# An antibody Fv against a PBSX family transcriptional regulator

This site on the PBSX family transcriptional regulator posed a problem of mixed chemistry. Its helices displayed aliphatic and aromatic side chains beside lysines and glutamates, so a binder had to cover nonpolar surface while accommodating nearby charges. All structures and binding outcomes here were computed, and none was measured.

Target sequence: MKKRSLKAGRIEAGYTQEELAYKIGIAKSTYNLKENGKRNFTEKEMIMISYILNKTMDELFLEKRLT

Starting Fv: VH: EVQLVQSGAEVKKPGASVKVSCKASGYNFEIFWIHWVRQAPGQGLEWIGGIFPRGGTTKYRQKFQGRVTMTADTSTSTVYMELSSLRSEDTAVYYCARLDFFEPVLTGSNDSNVWGQGTLVTVSS VL: DVQVTQSPSSLSASVGDRVTITCRSSQSLLYYGRFIMLSWYLHKPGKAPQLLIYEGSTRLSGVPDRFSGSGSGTDFTLTISSLQPEDFATYYCMQTGTIPITFGQGTKVEIK

Folding the sequences together gives this model.
């Protein structure tokens, strides 16, 4: 599943995928796979992203159903 | 390698200002906070403030608010800290530092926690 | 503001001694249930501070294993298991969980 809430949060904070990948210590390609839902973020990575983007883990990683 | 290189020692009179530079190399300058920490003679370490170079967002310790200005020049990868209305108690060694803990958590590297060599600022009449 | 308080402010010890330094925070430094936002630094005159321990207990690469950190929440300990001549310095704990960043007042370790 694509991480649409994460993508929106990253762009709002002004980070490219490469920049945010660099800040959390993973390769850009790995970040791309994770943001596109092809691999899972680790718990530590999710907490780091939540801190960096100043958003809760629920806001970033809890995908909501379309209504 | 990550490096922070600071400008040289300064001697100032009370009431003057000082501007210390900190040139960064070896990493993506724009997306990491640079912090300023000082140590007065016989005293501990004291955080002054920090700057996020992309966009120039600053945070200052309250006691320095109104006297400190931090700026960044992304074209030279350099941050500046200017402290105005100097007093004798501002005599200290001033350090710039990258104090991001999250990168070491994942890599075990000290690339994300690097200090400049320090700049002695002496304020005397 | 989060205060961090070190104890003792100074100590004297011999080479080979076990040294313990404590740091107490006015608020928990355990963020999101996972990250301990407390670090330990070594500082010698004329040199920049050196990071020893981050995230409460993790040694930075290249730091000798005689240095260990422990604790979570509000109470933290730096231990030097067998003091060496090069270990005399001032040690600081630092919290980065909140702005302003705050340091303990320092612990000066002197070798007898």

HC and LC denote the binder's heavy and light chains, each numbered sequentially. At the start, HC CDR1 and CDR2 lay over target Tyr15, Glu19, Tyr22 and Lys23, while HC CDR3 and LC CDR1 covered the helix bearing target Ile47, Met48 and Tyr51. Each step was built on and compared with the reference, the best design up to that point.

## The HC loops, from target Glu19 to Tyr51

Step 1 made HC R54H in CDR2. The arginine had formed a salt bridge with target Glu19 and a hydrogen bond to the backbone of target Gly14. Predicted binding was sharply reduced, and the starting design remained the reference. The variant could not be placed reliably on the target. Histidine, shorter and mostly neutral, probably could not reproduce either interaction.

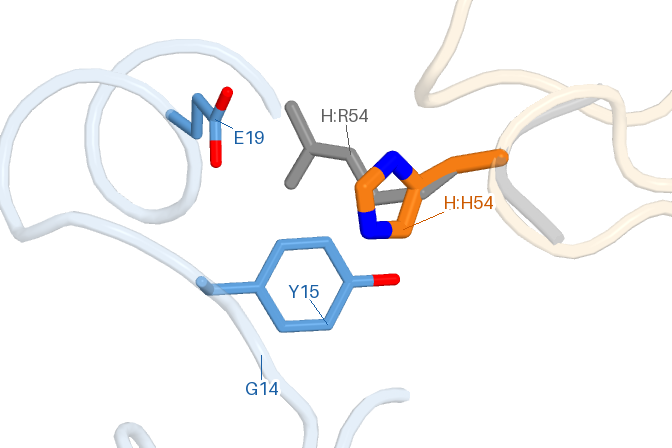
HC R54H overlaid on the reference pose, with the old side chain gray, the new one orange, and target Gly14, Tyr15 and Glu19 blue. Dashes in these pictures mark polar contacts in a single prediction; the discussion ignores those that don't recur across predictions.

Step 2 combined HC F102M/L106W in CDR3. HC Phe102 had rested against target Met48 and Tyr51, and HC Leu106 against target Ile24 and Met48. Predicted binding was essentially unchanged, so the pair was not kept. The new methionine only grazed target Tyr51, the tryptophan met target Lys44 and Met48, and HC Glu103 gained a salt bridge with target Lys23. Gains and losses may have cancelled.

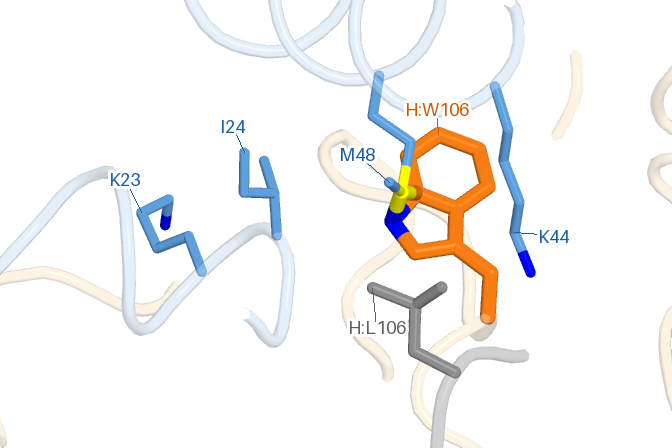
HC L106W near target Lys23, Ile24, Lys44 and Met48, with the old binder overlaid on the new pose.

Step 3 introduced HC F101P, at a CDR3 phenylalanine with no steady target contact. Predicted binding improved, and this variant became the reference. The proline packed against target Tyr51. Proline rings sit well on aromatic faces, and the restricted backbone may also have steadied the loop.

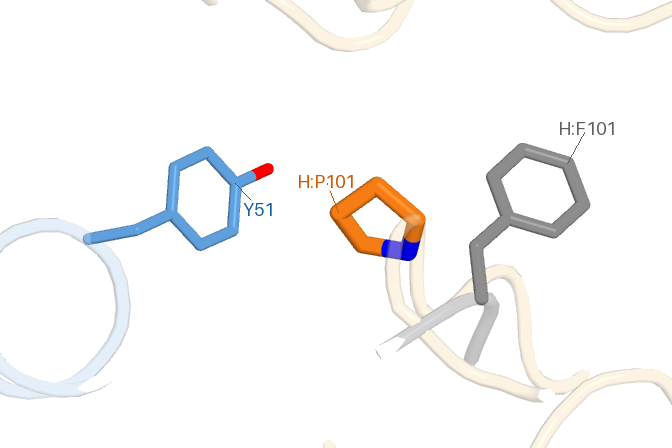
HC F101P beside target Tyr51.

In step 4 the change was HC I31H, in CDR1. The isoleucine had contacted target Tyr15, Glu19 and Lys23, with a backbone hydrogen bond to the lysine. The result was a large reduction in predicted binding, and the change was dropped. Histidine kept that bond but packed only on Glu19, suggesting that a branched aliphatic group better fitted the tyrosine ring and the lysine's hydrocarbon stem.

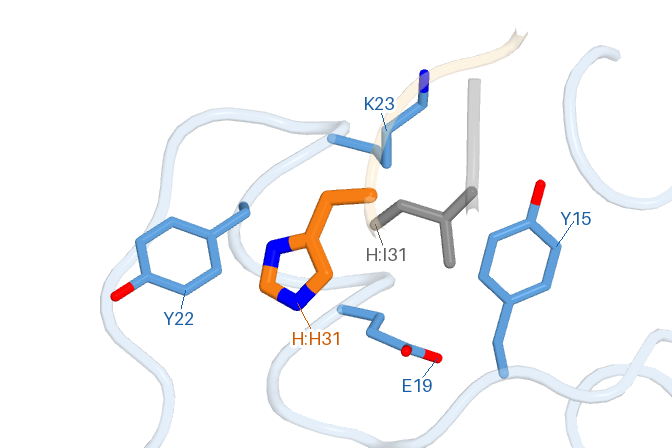
HC I31H among target Tyr15, Glu19, Tyr22 and Lys23.

Step 5 tried HC I31D, replacing the same isoleucine between target Tyr15, Glu19 and Lys23. Predicted binding was greatly reduced, and isoleucine stayed. No dependable pose emerged. Aspartate offers little nonpolar surface, and its charge may have been repelled by target Glu19.

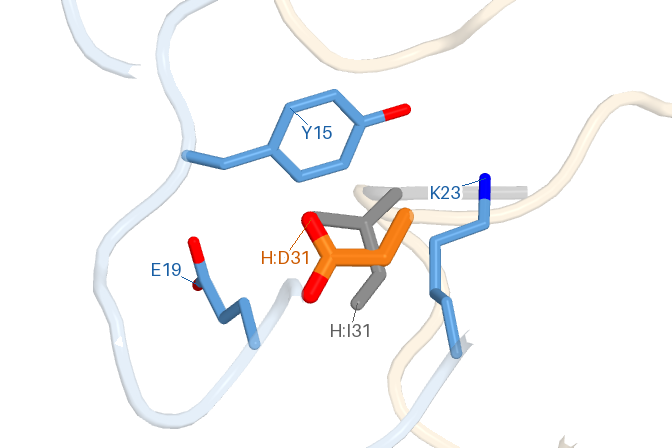
HC I31D overlaid on the reference pose, with target Tyr15, Glu19 and Lys23.

## LC CDR1 and the helix around target Ile47

Step 6 made LC Y31L. The tyrosine had lain against target Ile47 and Tyr51 and hydrogen-bonded to the latter's backbone. This left predicted binding about unchanged, and the reference stood. Leucine retained both packing contacts without the bond, while HC Leu106 lost touch with target Ile24. Nonpolar coverage seemed to matter more here than the hydroxyl.

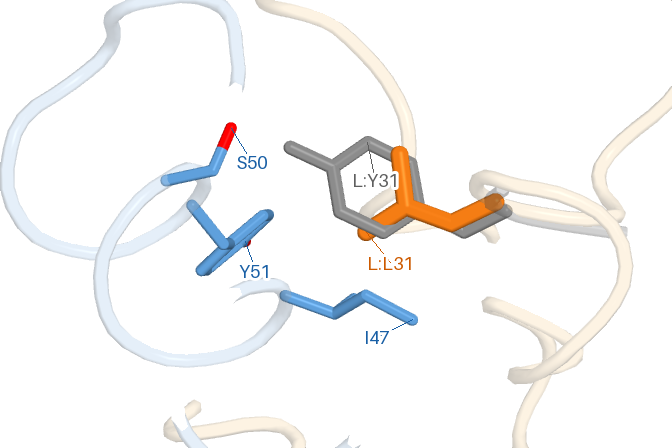
LC Y31L with target Ile47, Ser50 and Tyr51.

Step 7 paired HC L99T/LC R34V. HC Leu99, in CDR3, had made no persistent target contact, whereas LC Arg34 had a salt bridge with target Glu43 and leaned on target Ile47. Predicted binding was reduced, and neither change was kept. The threonine stayed off the target, and the valine met target Lys44 and Ile47. LC Tyr31 lost its packing on target Ile47 and Tyr51, as did LC Tyr32 on target Met57. Those losses may explain the result, but this step could not assign them to either change.

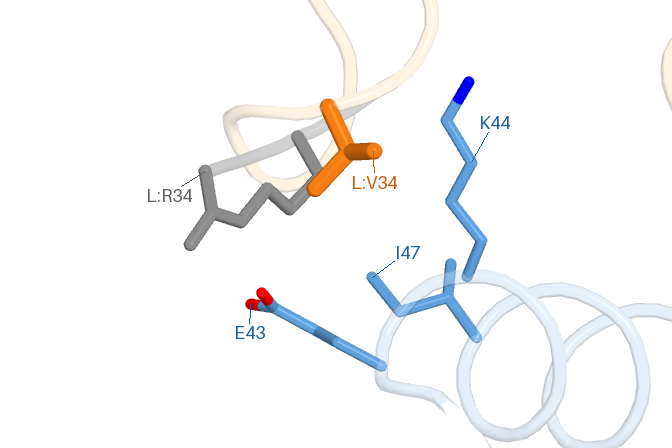
LC R34V with target Glu43, Lys44 and Ile47.

## The HC loops, from target Glu12 to Lys23

Step 8 brought in HC G55N/N110P, in CDR2 and CDR3 respectively. Neither original residue had touched the target consistently. The pair improved predicted binding and was carried into the reference. HC Asn55 brushed target Glu12 and Ala13, HC Pro110 made no steady contact, and HC Arg54 added packing on target Gly14. Such light contacts explained little. Loop shape may have contributed, and neither change was tested alone.

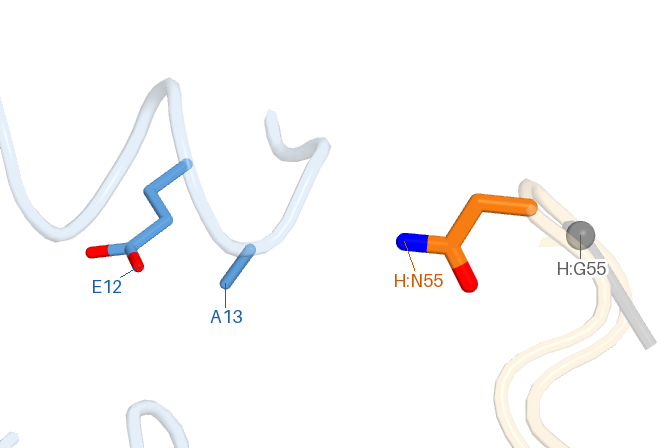
HC G55N near target Glu12 and Ala13.

Step 9 tested HC I31Y/D100A. The isoleucine had packed on target Tyr15, Glu19 and Lys23, and the CDR3 aspartate had formed a salt bridge with that same lysine. Predicted binding was strongly reduced, so both changes were discarded. The complex had no trustworthy pose. Tyrosine may have been too bulky, and alanine could not pair with a charge, but their separate costs remained unknown.

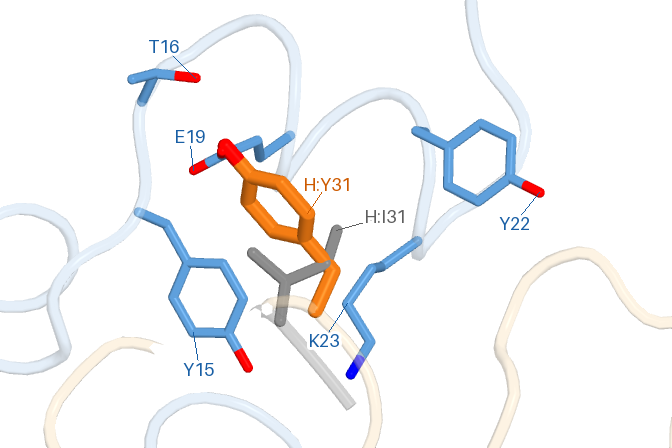
HC I31Y overlaid on the reference pose, near target Tyr15, Glu19, Tyr22 and Lys23.

## LC CDR3 beside target Tyr51

Step 10 made LC G97L, where the glycine had no lasting target contact. Predicted binding was improved, making this the reference. The leucine only skimmed target Tyr51, but LC Tyr31 regained its hydrogen bond to that residue's backbone, which the preceding reference had lacked. The benefit may have been indirect, through the seating of neighboring loops, though the contacts did not settle this.

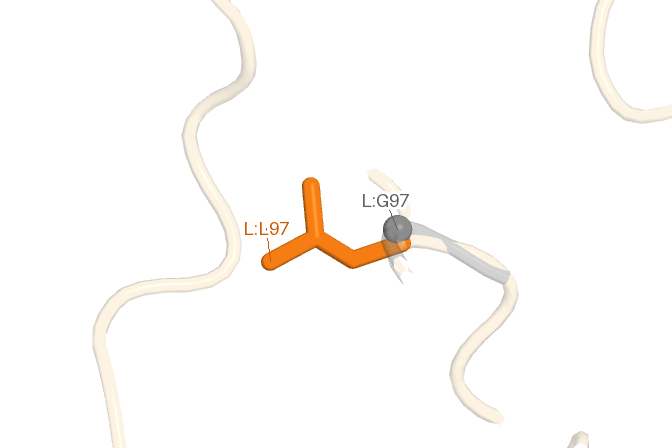
LC G97L, with no target residue near enough to be drawn.

## The charged edge at target Glu43 and Lys44

Step 11 joined HC V105I/LC R34V. HC Val105, in CDR3, had grazed target Lys44. In this reference, LC Arg34 packed on target Ile47 and sat near the like charge of target Lys44. With predicted binding effectively unchanged, the pair was set aside. HC Ile105 had no steady contact, while LC Val34 lay against target Glu43, Lys44 and Ile47. Removing the apparent repulsion brought no net benefit in this combination.

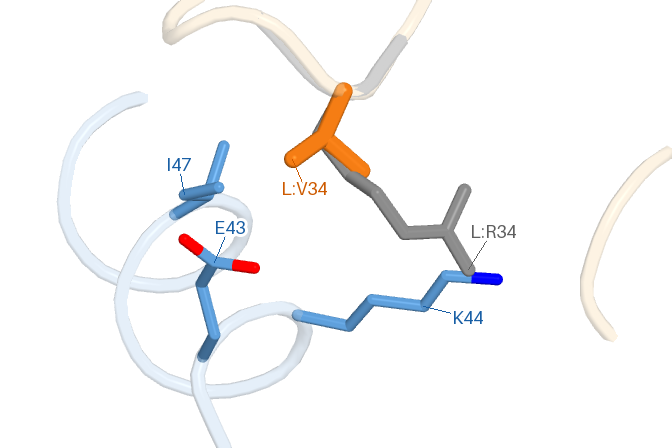
LC R34V beside target Glu43, Lys44 and Ile47.

Step 12 isolated LC R34V, again replacing the arginine next to target Lys44 and Ile47. Predicted binding was roughly unchanged, and arginine was retained. Valine packed on target Glu43, Lys44 and Ile47, apparently an even exchange. This made HC L99T the likelier cause of the reduction in step 7, although that earlier reference also had a salt bridge to target Glu43 to lose.

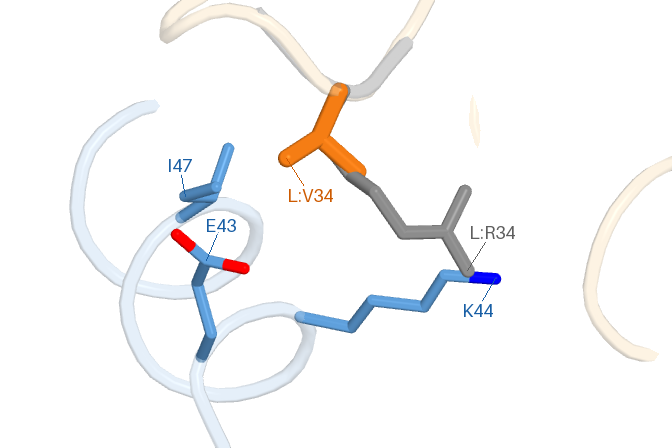
LC R34V alone, with target Glu43, Lys44 and Ile47.

## The LC loops over target Ile47, Tyr51 and Met57

Step 13 made LC Y32F/T96W. LC Tyr32, in CDR1, had covered target Ile47 and Met57 and hydrogen-bonded to the methionine's backbone. LC Thr96, in CDR3, had bonded through its own backbone to target Tyr51. Together the changes reduced predicted binding and were not adopted. Phenylalanine preserved the packing but lost the hydrogen bond, while tryptophan kept the backbone bond. The missing hydroxyl, the added bulk or both could have been responsible.

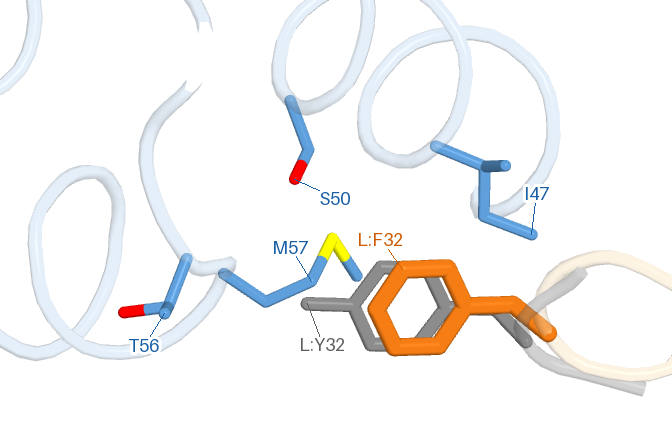
LC Y32F with target Ile47, Ser50, Thr56 and Met57.

Step 14, LC Y32V, replaced the same tyrosine spanning target Ile47 and Met57. Predicted binding came out reduced, leaving the reference in place. Valine reached only Ile47. LC Phe35 lost target Met48, and LC Thr96 lost its bond to target Tyr51. HC Phe102 gained target Ile47, and LC Arg34 shifted from target Lys44 to a salt bridge with target Glu43, evidently without compensating. Valine was probably too short to stand in for the tyrosine.

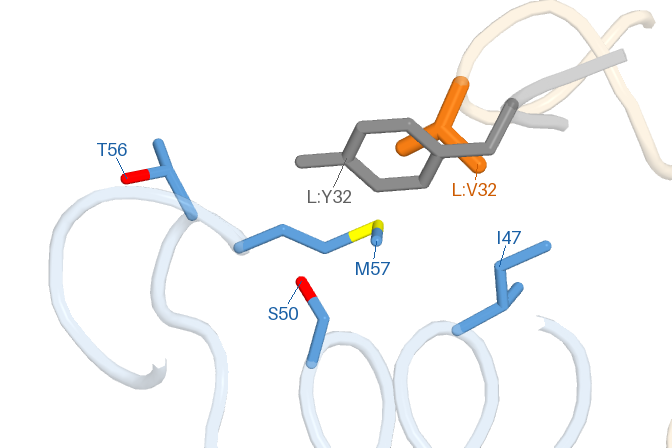
LC Y32V near target Ile47, Ser50, Thr56 and Met57.

Step 15 introduced LC Y31N, at the tyrosine that packed on target Ile47 and Tyr51 and bonded to the latter's backbone. Predicted binding was severely reduced, and tyrosine was kept. Asparagine made only glancing contact with both residues. Since leucine had been tolerated, the likely requirement was a sizeable hydrophobic side chain.

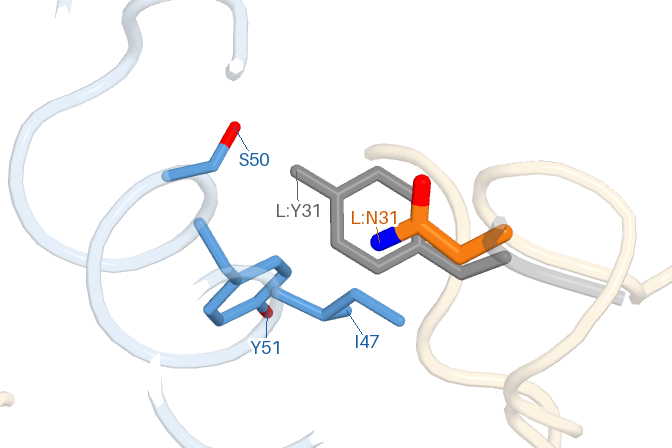
LC Y31N with target Ile47, Ser50 and Tyr51.

## The whole interface

The best design was the reference from step 10, carrying HC G55N/F101P/N110P and LC G97L. Its predicted binding was greatly improved over the start, and its interface was modelled with confidence.

Final Fv: VH: EVQLVQSGAEVKKPGASVKVSCKASGYNFEIFWIHWVRQAPGQGLEWIGGIFPRNGTTKYRQKFQGRVTMTADTSTSTVYMELSSLRSEDTAVYYCARLDPFEPVLTGSPDSNVWGQGTLVTVSS VL: DVQVTQSPSSLSASVGDRVTITCRSSQSLLYYGRFIMLSWYLHKPGKAPQLLIYEGSTRLSGVPDRFSGSGSGTDFTLTISSLQPEDFATYYCMQTLTIPITFGQGTKVEIK

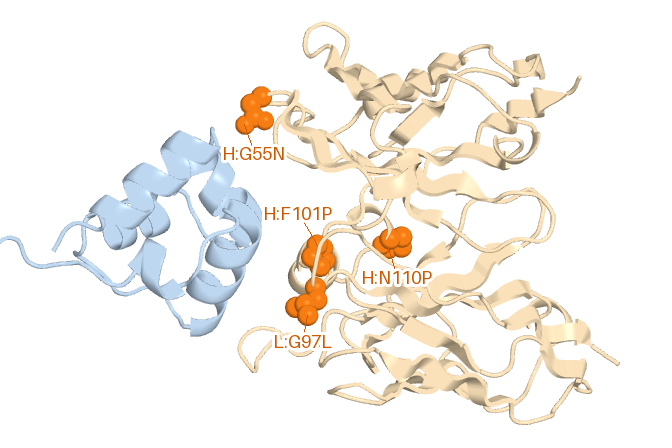
The final complex, with the target pale blue, the binder pale orange, and side chains that differ from the start as orange spheres.

Around target Glu19 and Lys23, the predictions favored an aliphatic HC Ile31 flanked by complementary charges: HC Arg54 for the glutamate and, less certainly, HC Asp100 for the lysine. Over target Ile47, Met48 and Tyr51, they favored nonpolar coverage, with proline at HC 101, hydrophobic residues at HC 102 and 106, tyrosine or leucine at LC 31, and a tyrosine at LC 32 reaching target Met57. LC Leu97 and the HC Asn55/Pro110 pair were preferred despite little direct contact, while LC 34 accepted arginine or valine.

The predictions disfavored histidine at HC 54, histidine or aspartate at HC 31, and small replacements for the tyrosines at LC 31 and 32.